# Nanobody substitutions against a SUKH-4 immunity protein

The target is a SUKH-4 immunity protein from Pseudonocardiaceae. Its modelled binding site consists mostly of helices and loops, mixing acidic side chains with nonpolar patches.

Target sequence: MLDRIRDNARATALLANVFDFDLTRQDPVERVHLASGGKLQVAAGDAAGGTFFVCDGGPVLYASSEGTAGIVAEDSTAAVRLVTGLPTWQDVVACAPDVDAMRAAFEASYAELREEEPELDRLRAEVAAELELDEVPVEELLASLSVCLTELSPGFVLLNEDGDEYEPL

Starting nanobody (VHH): EVQLVESGGGLVQPGGSLRLSCAASGFTFSKYWMSWVRQAPGKGLEWIGHITDDGSTYYNPSLKSLVTISRDNSKNTLYLQMNSLRAEDTATYYCARHRTNGPTGMGIWGQGTTVTVSS

A model of the two together, with the target as the first chain:
């Protein structure tokens, strides 16, 4: 998936500028590593200093600039579905694993985002078309995010250079 | 219309201090998280830090000793205090509002104010 984005200038630009998934942001705010010793590869960053990492085995870990971290997607394709289909996903993570509460938080935050970006639905569909990516229902994205945050994340403890542990998302 | 207008930039000597201001209008300022970002000439954007709606601050660790972010909700104003400035701190400095009243990324940007650190 990441190579497909890199080879598509339009998809790269939309993901960076509309969906806050910027492949050109390769520098996390600090050096980090998994407690397991597993490998991390930077995939993308967001404008608030957060970083998406591809872990060994394919899961995508998000590390915020506030010192929180968790698995948000099972692989890079699922990460792209997450950021395009739930562009306000960060606003719903505190509600996990309550998918009904997550959905309510998403509906409120998405409505607010659409006021600022009236073309949001069209731009999401354009990214999906450019990447040949089948769109997935919001309910499926919320359920997947809930599982990643609560069931997968405990296996992916993130530490800074001082050995301080990142808190859950 | 949502607007952010930065001010306080200019020429400053190395080792000097500067306070930038960001005047906000067109939205409920106290509701939103606010950020400072900079761009040095020929470089990419560098996140400086942000301040939440309740006043908690978070900083890029490489800049944490040099900067302080504050807000005055009664004046709809965001501030960036910078100390011990160096030539590498020469950049255009932007304030930004987050897209939602939570952590979801920056959506509204000011036009920036330029800081030049030179002897």
């Amino acid at each position: 998936m990441l190579d497909r984005i890199r080879d598509n200038a339009r998809a790269t630009a939309l993901l960076a500028n509309v969906f806050d998934f910027d492949l050109t942001r390769q520098d996390p705010v600090e050096r980090v590593h998994l407690a397991s010793g597993g490998k991390l590869q930077v995939a993308a960053g967001d404008a608030a200093g957060g970083t998406f990492f591809v872990c060994d085995g394919g899961p995508v870990l998000y590390a915020s600039s506030e010192g929180t971290a968790g698995i948000v997607a099972e692989d890079s394709t699922a990460a792209v579905r997450l950021v395009t289909g739930l562009p306000t996903w960060q606003d719903v993570v505190a509600c996990a694993p309550d998918v009904d509460a997550m959905r309510a938080a998403f509906e409120a935050s998405y409505a607010e985002l659409r006021e600022e970006e009236p073309e949001l639905d069209r731009l999401r569909a354009e990214v999906a078309a450019e990447l040949e990516l089948d769109e997935v229902p919001v309910e499926e994205l919320l359920a997947s995010l809930s599982v990643c945050l609560t069931e997968l994340s405990p296996g992916f403890v993130l530490l800074n250079e001082d050995g301080d542990e990142y808190e859950p998302l | 219309e949502v607007q952010l207008v930065e001010s306080g930039g200019g020429l400053v000597q190395p080792g000097g201090s500067l306070r930038l201001s960001c005047a906000a209008s067109g939205f409920t300022f106290s509701k939103y998280w606010m950020s400072w970002v900079r761009q040095a000439p020929g470089k990419g954007l560098e996140w400086i830090g942000h301040i939440t709606d309740d006043g908690s601050t978070y900083y890029n660790p490489s800049l944490k000793s040099l900067v302080t972010i504050s807000r005055d909700n009664s004046k709809n104003t965001l501030y960036l205090q910078m100390n011990s400035l160096r030539a590498e701190d020469t950049a255009t400095y932007y304030c930004a509002r987050h897209r939602t009243n939570g952590p979801t990324g920056m959506g509204i940007w000011g036009q920036g104010t330029t800081v030049t650190v030179s002897s």

Every structure and effect on binding here is a computed prediction, not a measurement. Numbering runs sequentially along each chain rather than by an antibody scheme. Each trial makes one substitution in the incumbent, the best design so far, and is compared with it.

## Trial 1: position 97

Q: What does R to Y at position 97, in CDR3, do?

A: The modelled interaction gets much weaker. The binder's R97 forms a salt bridge with E116 on a target helix, whereas the variant has no reliable pose. Tyrosine is neutral, so losing the charge pair is a likely cause. R97 stays.

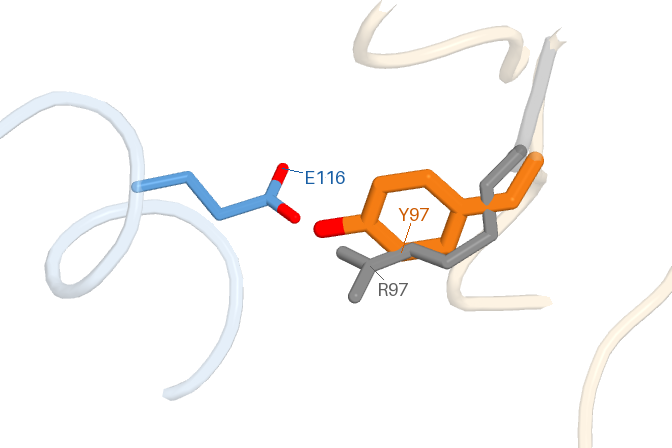
R to Y at position 97, laid onto the incumbent's pose, with the old side chain gray, the new one orange and target E116 blue. Dashes in these pictures mark polar contacts in a single prediction; the text counts only contacts that most of the models share.

## Trial 2: position 102

Q: How does G to R at position 102, in CDR3, fare?

A: Predicted affinity is far lower. G102 only grazes target D91, and the variant cannot be placed with confidence. Although arginine could in principle pair with that acid, the loop may need glycine's small size or backbone freedom. The incumbent stands.

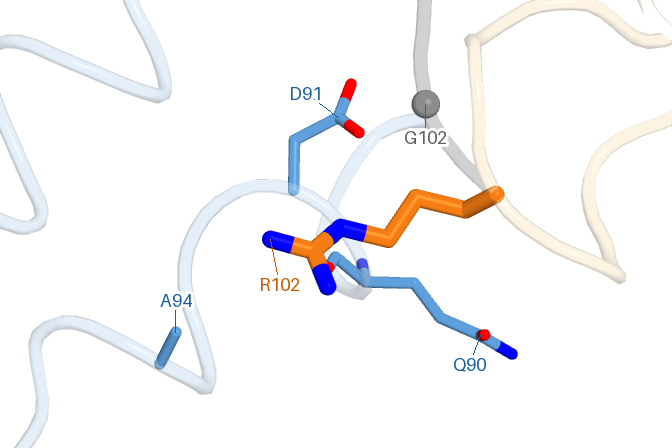
G to R at position 102, with target Q90, D91 and A94.

## Trial 3: position 104

Q: What follows from T to Q at position 104, in CDR3?

A: It is predicted to be severely damaging. T104 rests against target T88 and hydrogen bonds to target D91 through both backbone and side chain. The variant's pose is uncertain, but glutamine, though also polar, may be too long to reproduce that geometry. T104 is kept.

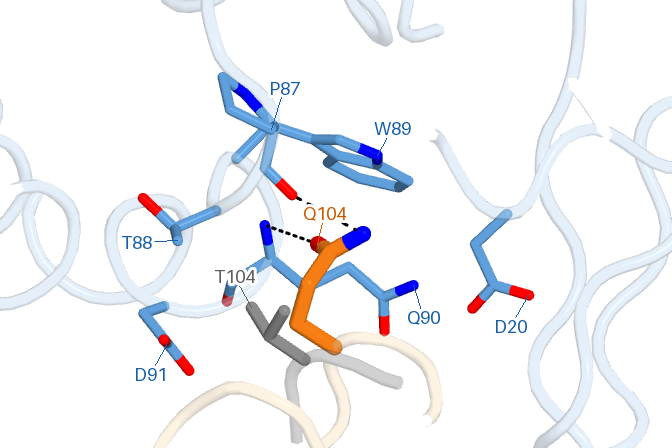
T to Q at position 104, with target D20 and P87 through D91.

## Trial 4: position 102

Q: What is the effect of G to N at position 102?

A: It is predicted to diminish binding sharply. Glycine's slight contact with target D91 gives way to a complex with no dependable arrangement. Asparagine is smaller than arginine and adopts some glycine-like backbone angles, which suggests that even a modest side chain is too much here. G102 remains.

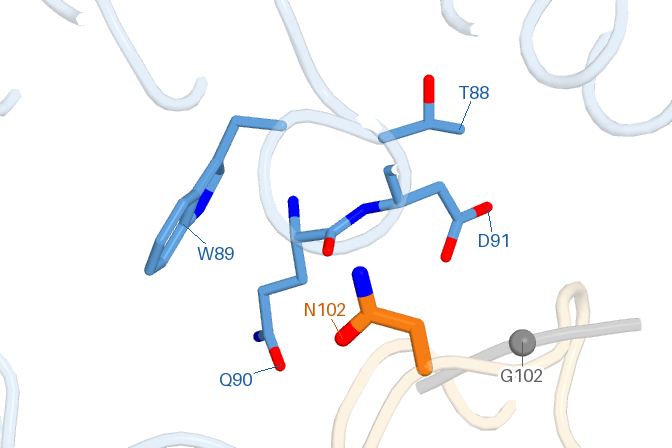
G to N at position 102, overlaid on the incumbent's pose beside target T88 through D91.

## Trial 5: position 104

Q: How does T to H at position 104 compare with the incumbent?

A: The modelled interaction becomes far weaker, so threonine stays. No trustworthy pose emerges. Histidine can form hydrogen bonds, but its ring probably cannot match threonine's compact fit against target T88 and D91.

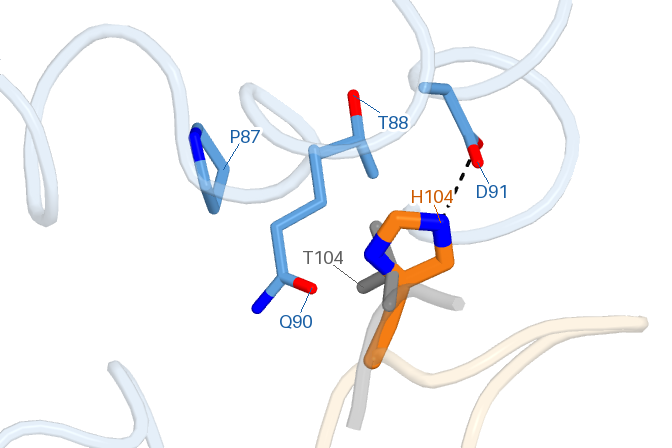
T to H at position 104, with target P87, T88, Q90 and D91.

## Trial 6: position 104

Q: What happens with T to G at position 104?

A: Predicted affinity is much lower, and the substitution is dropped. The variant's contacts cannot be assigned, but glycine has no hydroxyl for target D91 and no side chain to rest on target T88. Excess bulk therefore cannot explain every loss here: threonine itself seems to contribute.

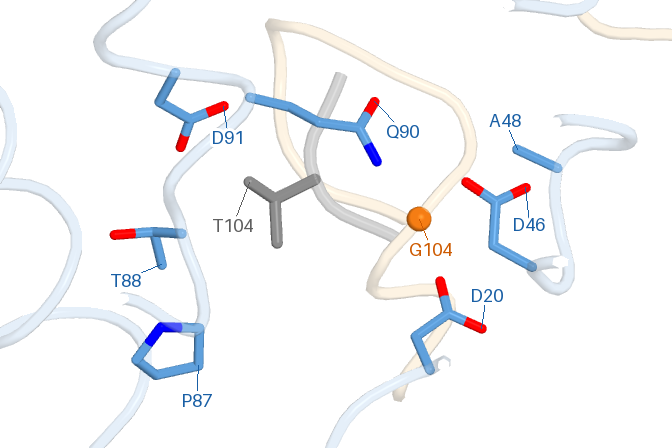
T to G at position 104, laid onto the incumbent's pose among target residues including T88 and D91.

## Trial 7: position 33

Q: What does W to S at position 33, in CDR1, do?

A: It is predicted to be tolerated, with about the same outcome as the incumbent. W33 only brushes target E66, and S33 makes no consistent contact. The pose shifts: binder R99 gains packing against target T88 but loses its hydrogen bond to the target's V18 backbone, while binder T100 and T104 lose packing against target S109 and T88, respectively. The large indole appears dispensable, but serine is not carried forward.

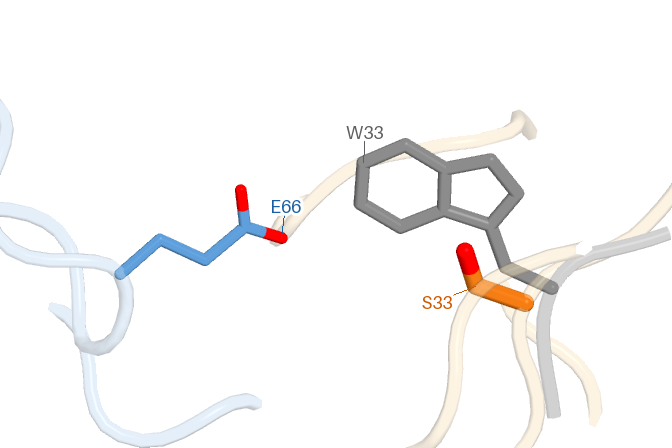
W to S at position 33, with target E66.

## Trial 8: position 58

Q: How does Y to L at position 58, in CDR2, fare?

A: This substitution is predicted to be highly damaging. Y58 lies against E66 in a target loop, while the leucine variant finds no convincing placement. A flat aromatic ring may cover the glutamate side chain in a way that branched leucine cannot. Y58 is retained.

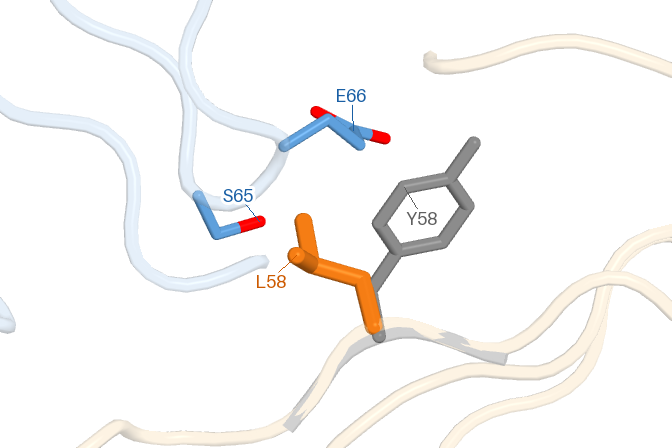
Y to L at position 58, overlaid on the incumbent's pose beside target S65 and E66.

## Trial 9: position 102

Q: What comes of G to H at position 102?

A: The modelled interaction weakens greatly. Glycine sits at the edge of target D91, and with histidine the pose becomes unreliable. Three chemically different replacements have now done poorly, pointing to a constraint of space or loop shape. The starting design remains the incumbent.

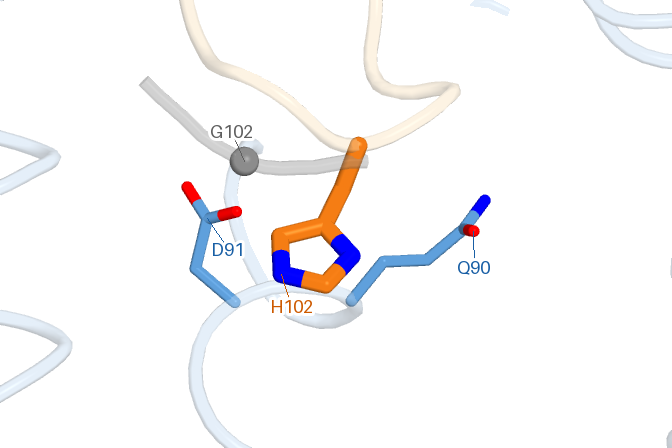
G to H at position 102, with target Q90 and D91.

## Trial 10: position 99

Q: What is the effect of R to Q at position 99, in CDR3?

A: Predicted affinity is lower. R99 hydrogen bonds to the backbone of target N17 and V18 and leans on target L113. The variant's contacts are uncertain, but glutamine is shorter and uncharged, and may lack the reach or charge suited to this acidic site. It is not adopted.

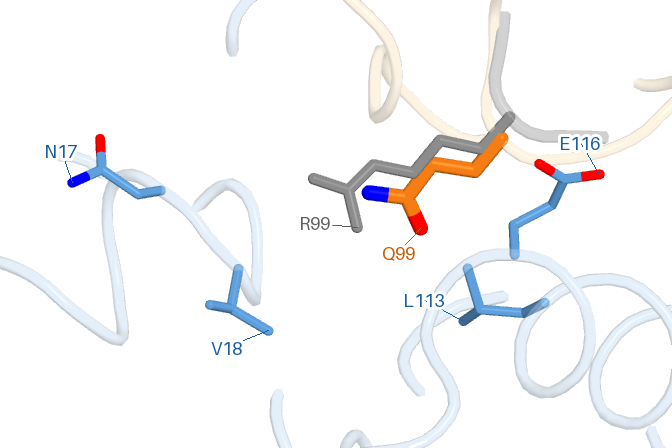
R to Q at position 99, with target N17, V18, L113 and E116.

## Trial 11: position 106

Q: What happens with M to L at position 106, in CDR3?

A: It is predicted to boost binding greatly, and the variant becomes the incumbent. Both side chains pack against A47 in a target loop, and the binder's framework residue N60 now meets target V29. Leucine is less flexible than methionine and may settle more readily on this nonpolar patch, though the small contact change does not explain so large a gain.

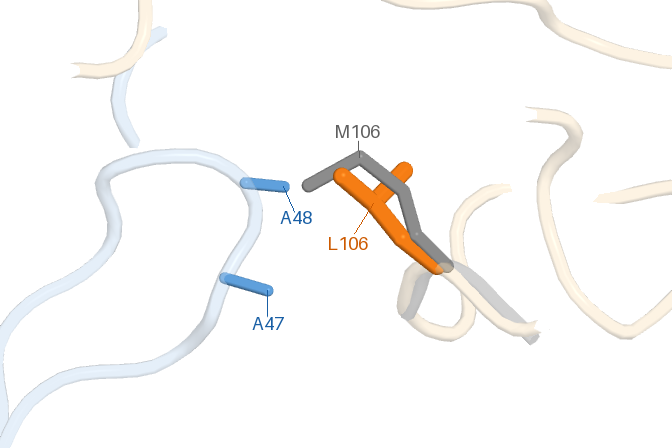
M to L at position 106, with target A47 and A48.

## Trial 12: position 99

Q: How does R to K at position 99 compare with the incumbent?

A: The modelled interaction gets stronger. Like the incumbent's arginine, K99 hydrogen bonds to the target's V18 backbone and touches its L113, but it adds a salt bridge with target D20. Binder L106 also gains contact with target A48. Lysine seems to put its positive charge in a better place, and it is carried forward with L106.

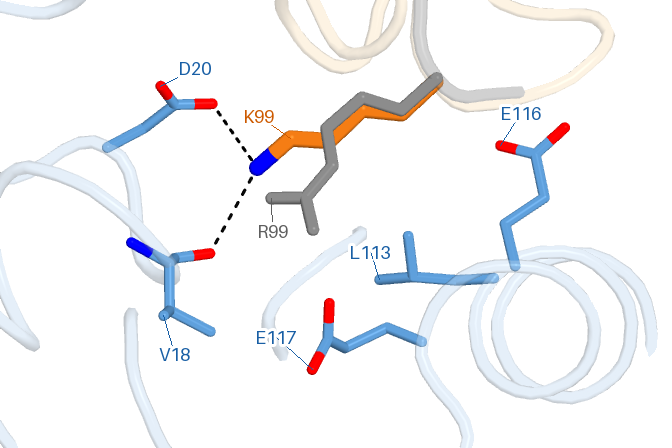
R to K at position 99, with target V18, D20, L113, E116 and E117.

## Trial 13: position 104

Q: What does T to F at position 104 do?

A: It is predicted to diminish binding severely. In this incumbent, T104 hydrogen bonds to the target's T88 backbone, besides packing there and bonding to target D91. Phenylalanine yields no credible pose, plausibly because its bulky ring has no hydroxyl for this polar network. T104 stays.

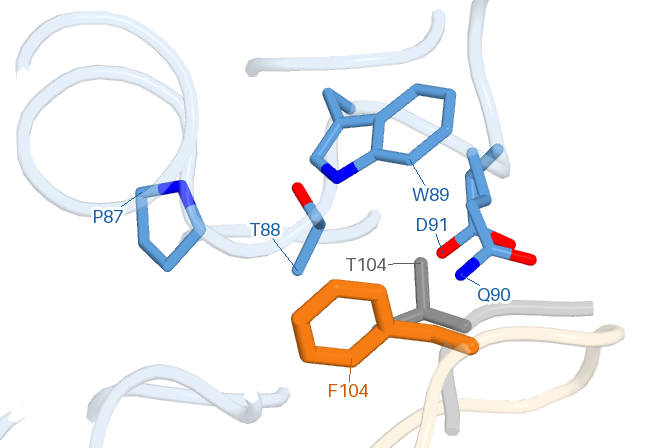
T to F at position 104, with target P87 through D91.

## Trial 14: position 99

Q: What follows from K to F at position 99?

A: Predicted affinity is far lower. F99 still packs against target L113 but loses the salt bridge to D20 and the hydrogen bond to the V18 backbone. Binder N60 and L106 also lose contact with target V29 and A48, respectively. Nonpolar packing alone appears insufficient here, so K99 is kept.

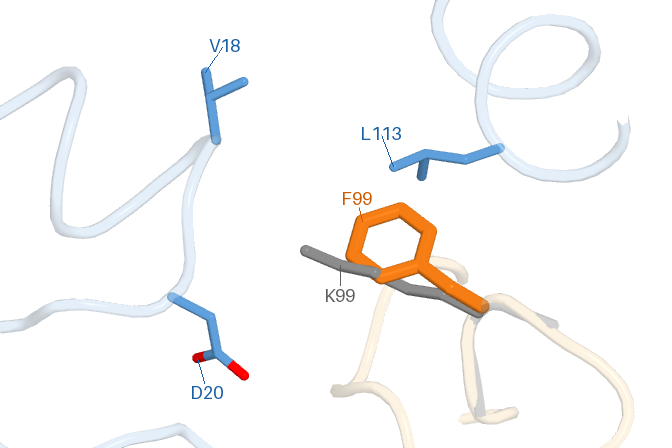
K to F at position 99, with target V18, D20 and L113.

## Trial 15: position 33

Q: How does W to Y at position 33 fare?

A: It is predicted to be advantageous, and the variant becomes the incumbent. W33 packs against target E66 in the preceding design, whereas Y33 only skims it, and binder L45 loses contact with target R25. These reduced contacts do not explain the improvement.

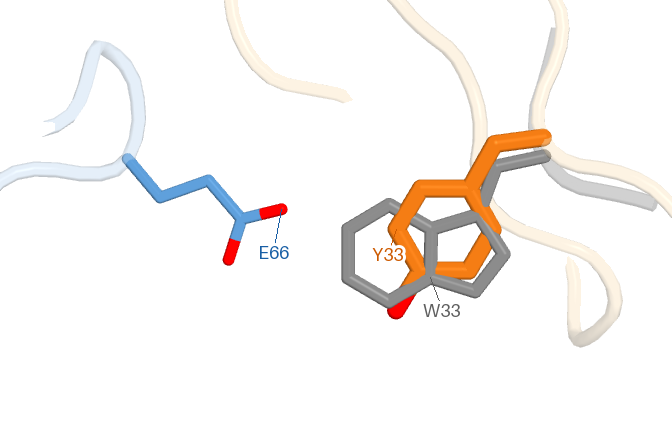
W to Y at position 33, with target E66.

## The resulting design

The best design overall comes from trial 15 and combines M to L at position 106, R to K at position 99 and W to Y at position 33. Its predicted affinity is far higher than the starting design's, and its interface is modelled with confidence.

Final sequence: EVQLVESGGGLVQPGGSLRLSCAASGFTFSKYYMSWVRQAPGKGLEWIGHITDDGSTYYNPSLKSLVTISRDNSKNTLYLQMNSLRAEDTATYYCARHKTNGPTGLGIWGQGTTVTVSS

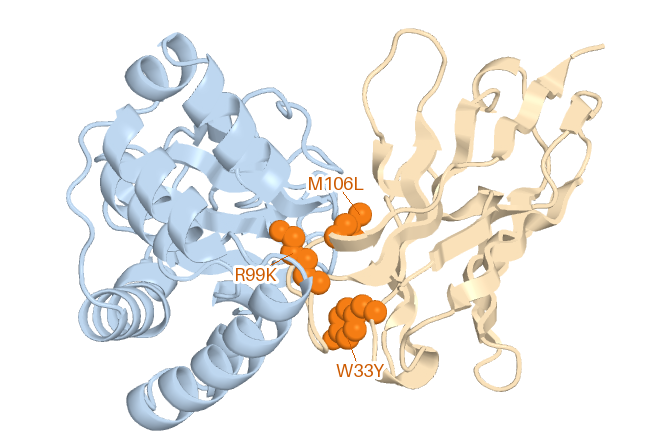
The whole final complex, with the target pale blue, the binder pale orange and the side chains that differ from the start as orange spheres.

## What this target wants from a binder

The predictions favor a CDR3 that meets the target's acids with well-placed charges and hydrogen bonds: R97 for E116, K99 for D20 and the nearby V18 backbone, and T104 for D91. They also favor glycine at position 102 and leucine at position 106, the latter against target A47 and A48.

Outside CDR3, tyrosine is preferred to leucine at position 58, beside target E66, and to tryptophan at position 33. The final model also places binder Y32 against target E112, H50 against E66, T100 and P103 against D91, and framework W47, N60 and P61 against V29, although no trial tests these positions.

The predictions argue against removing the positive charge at 97 or 99, adding a side chain at 102, or exchanging T104 for either a larger residue or glycine.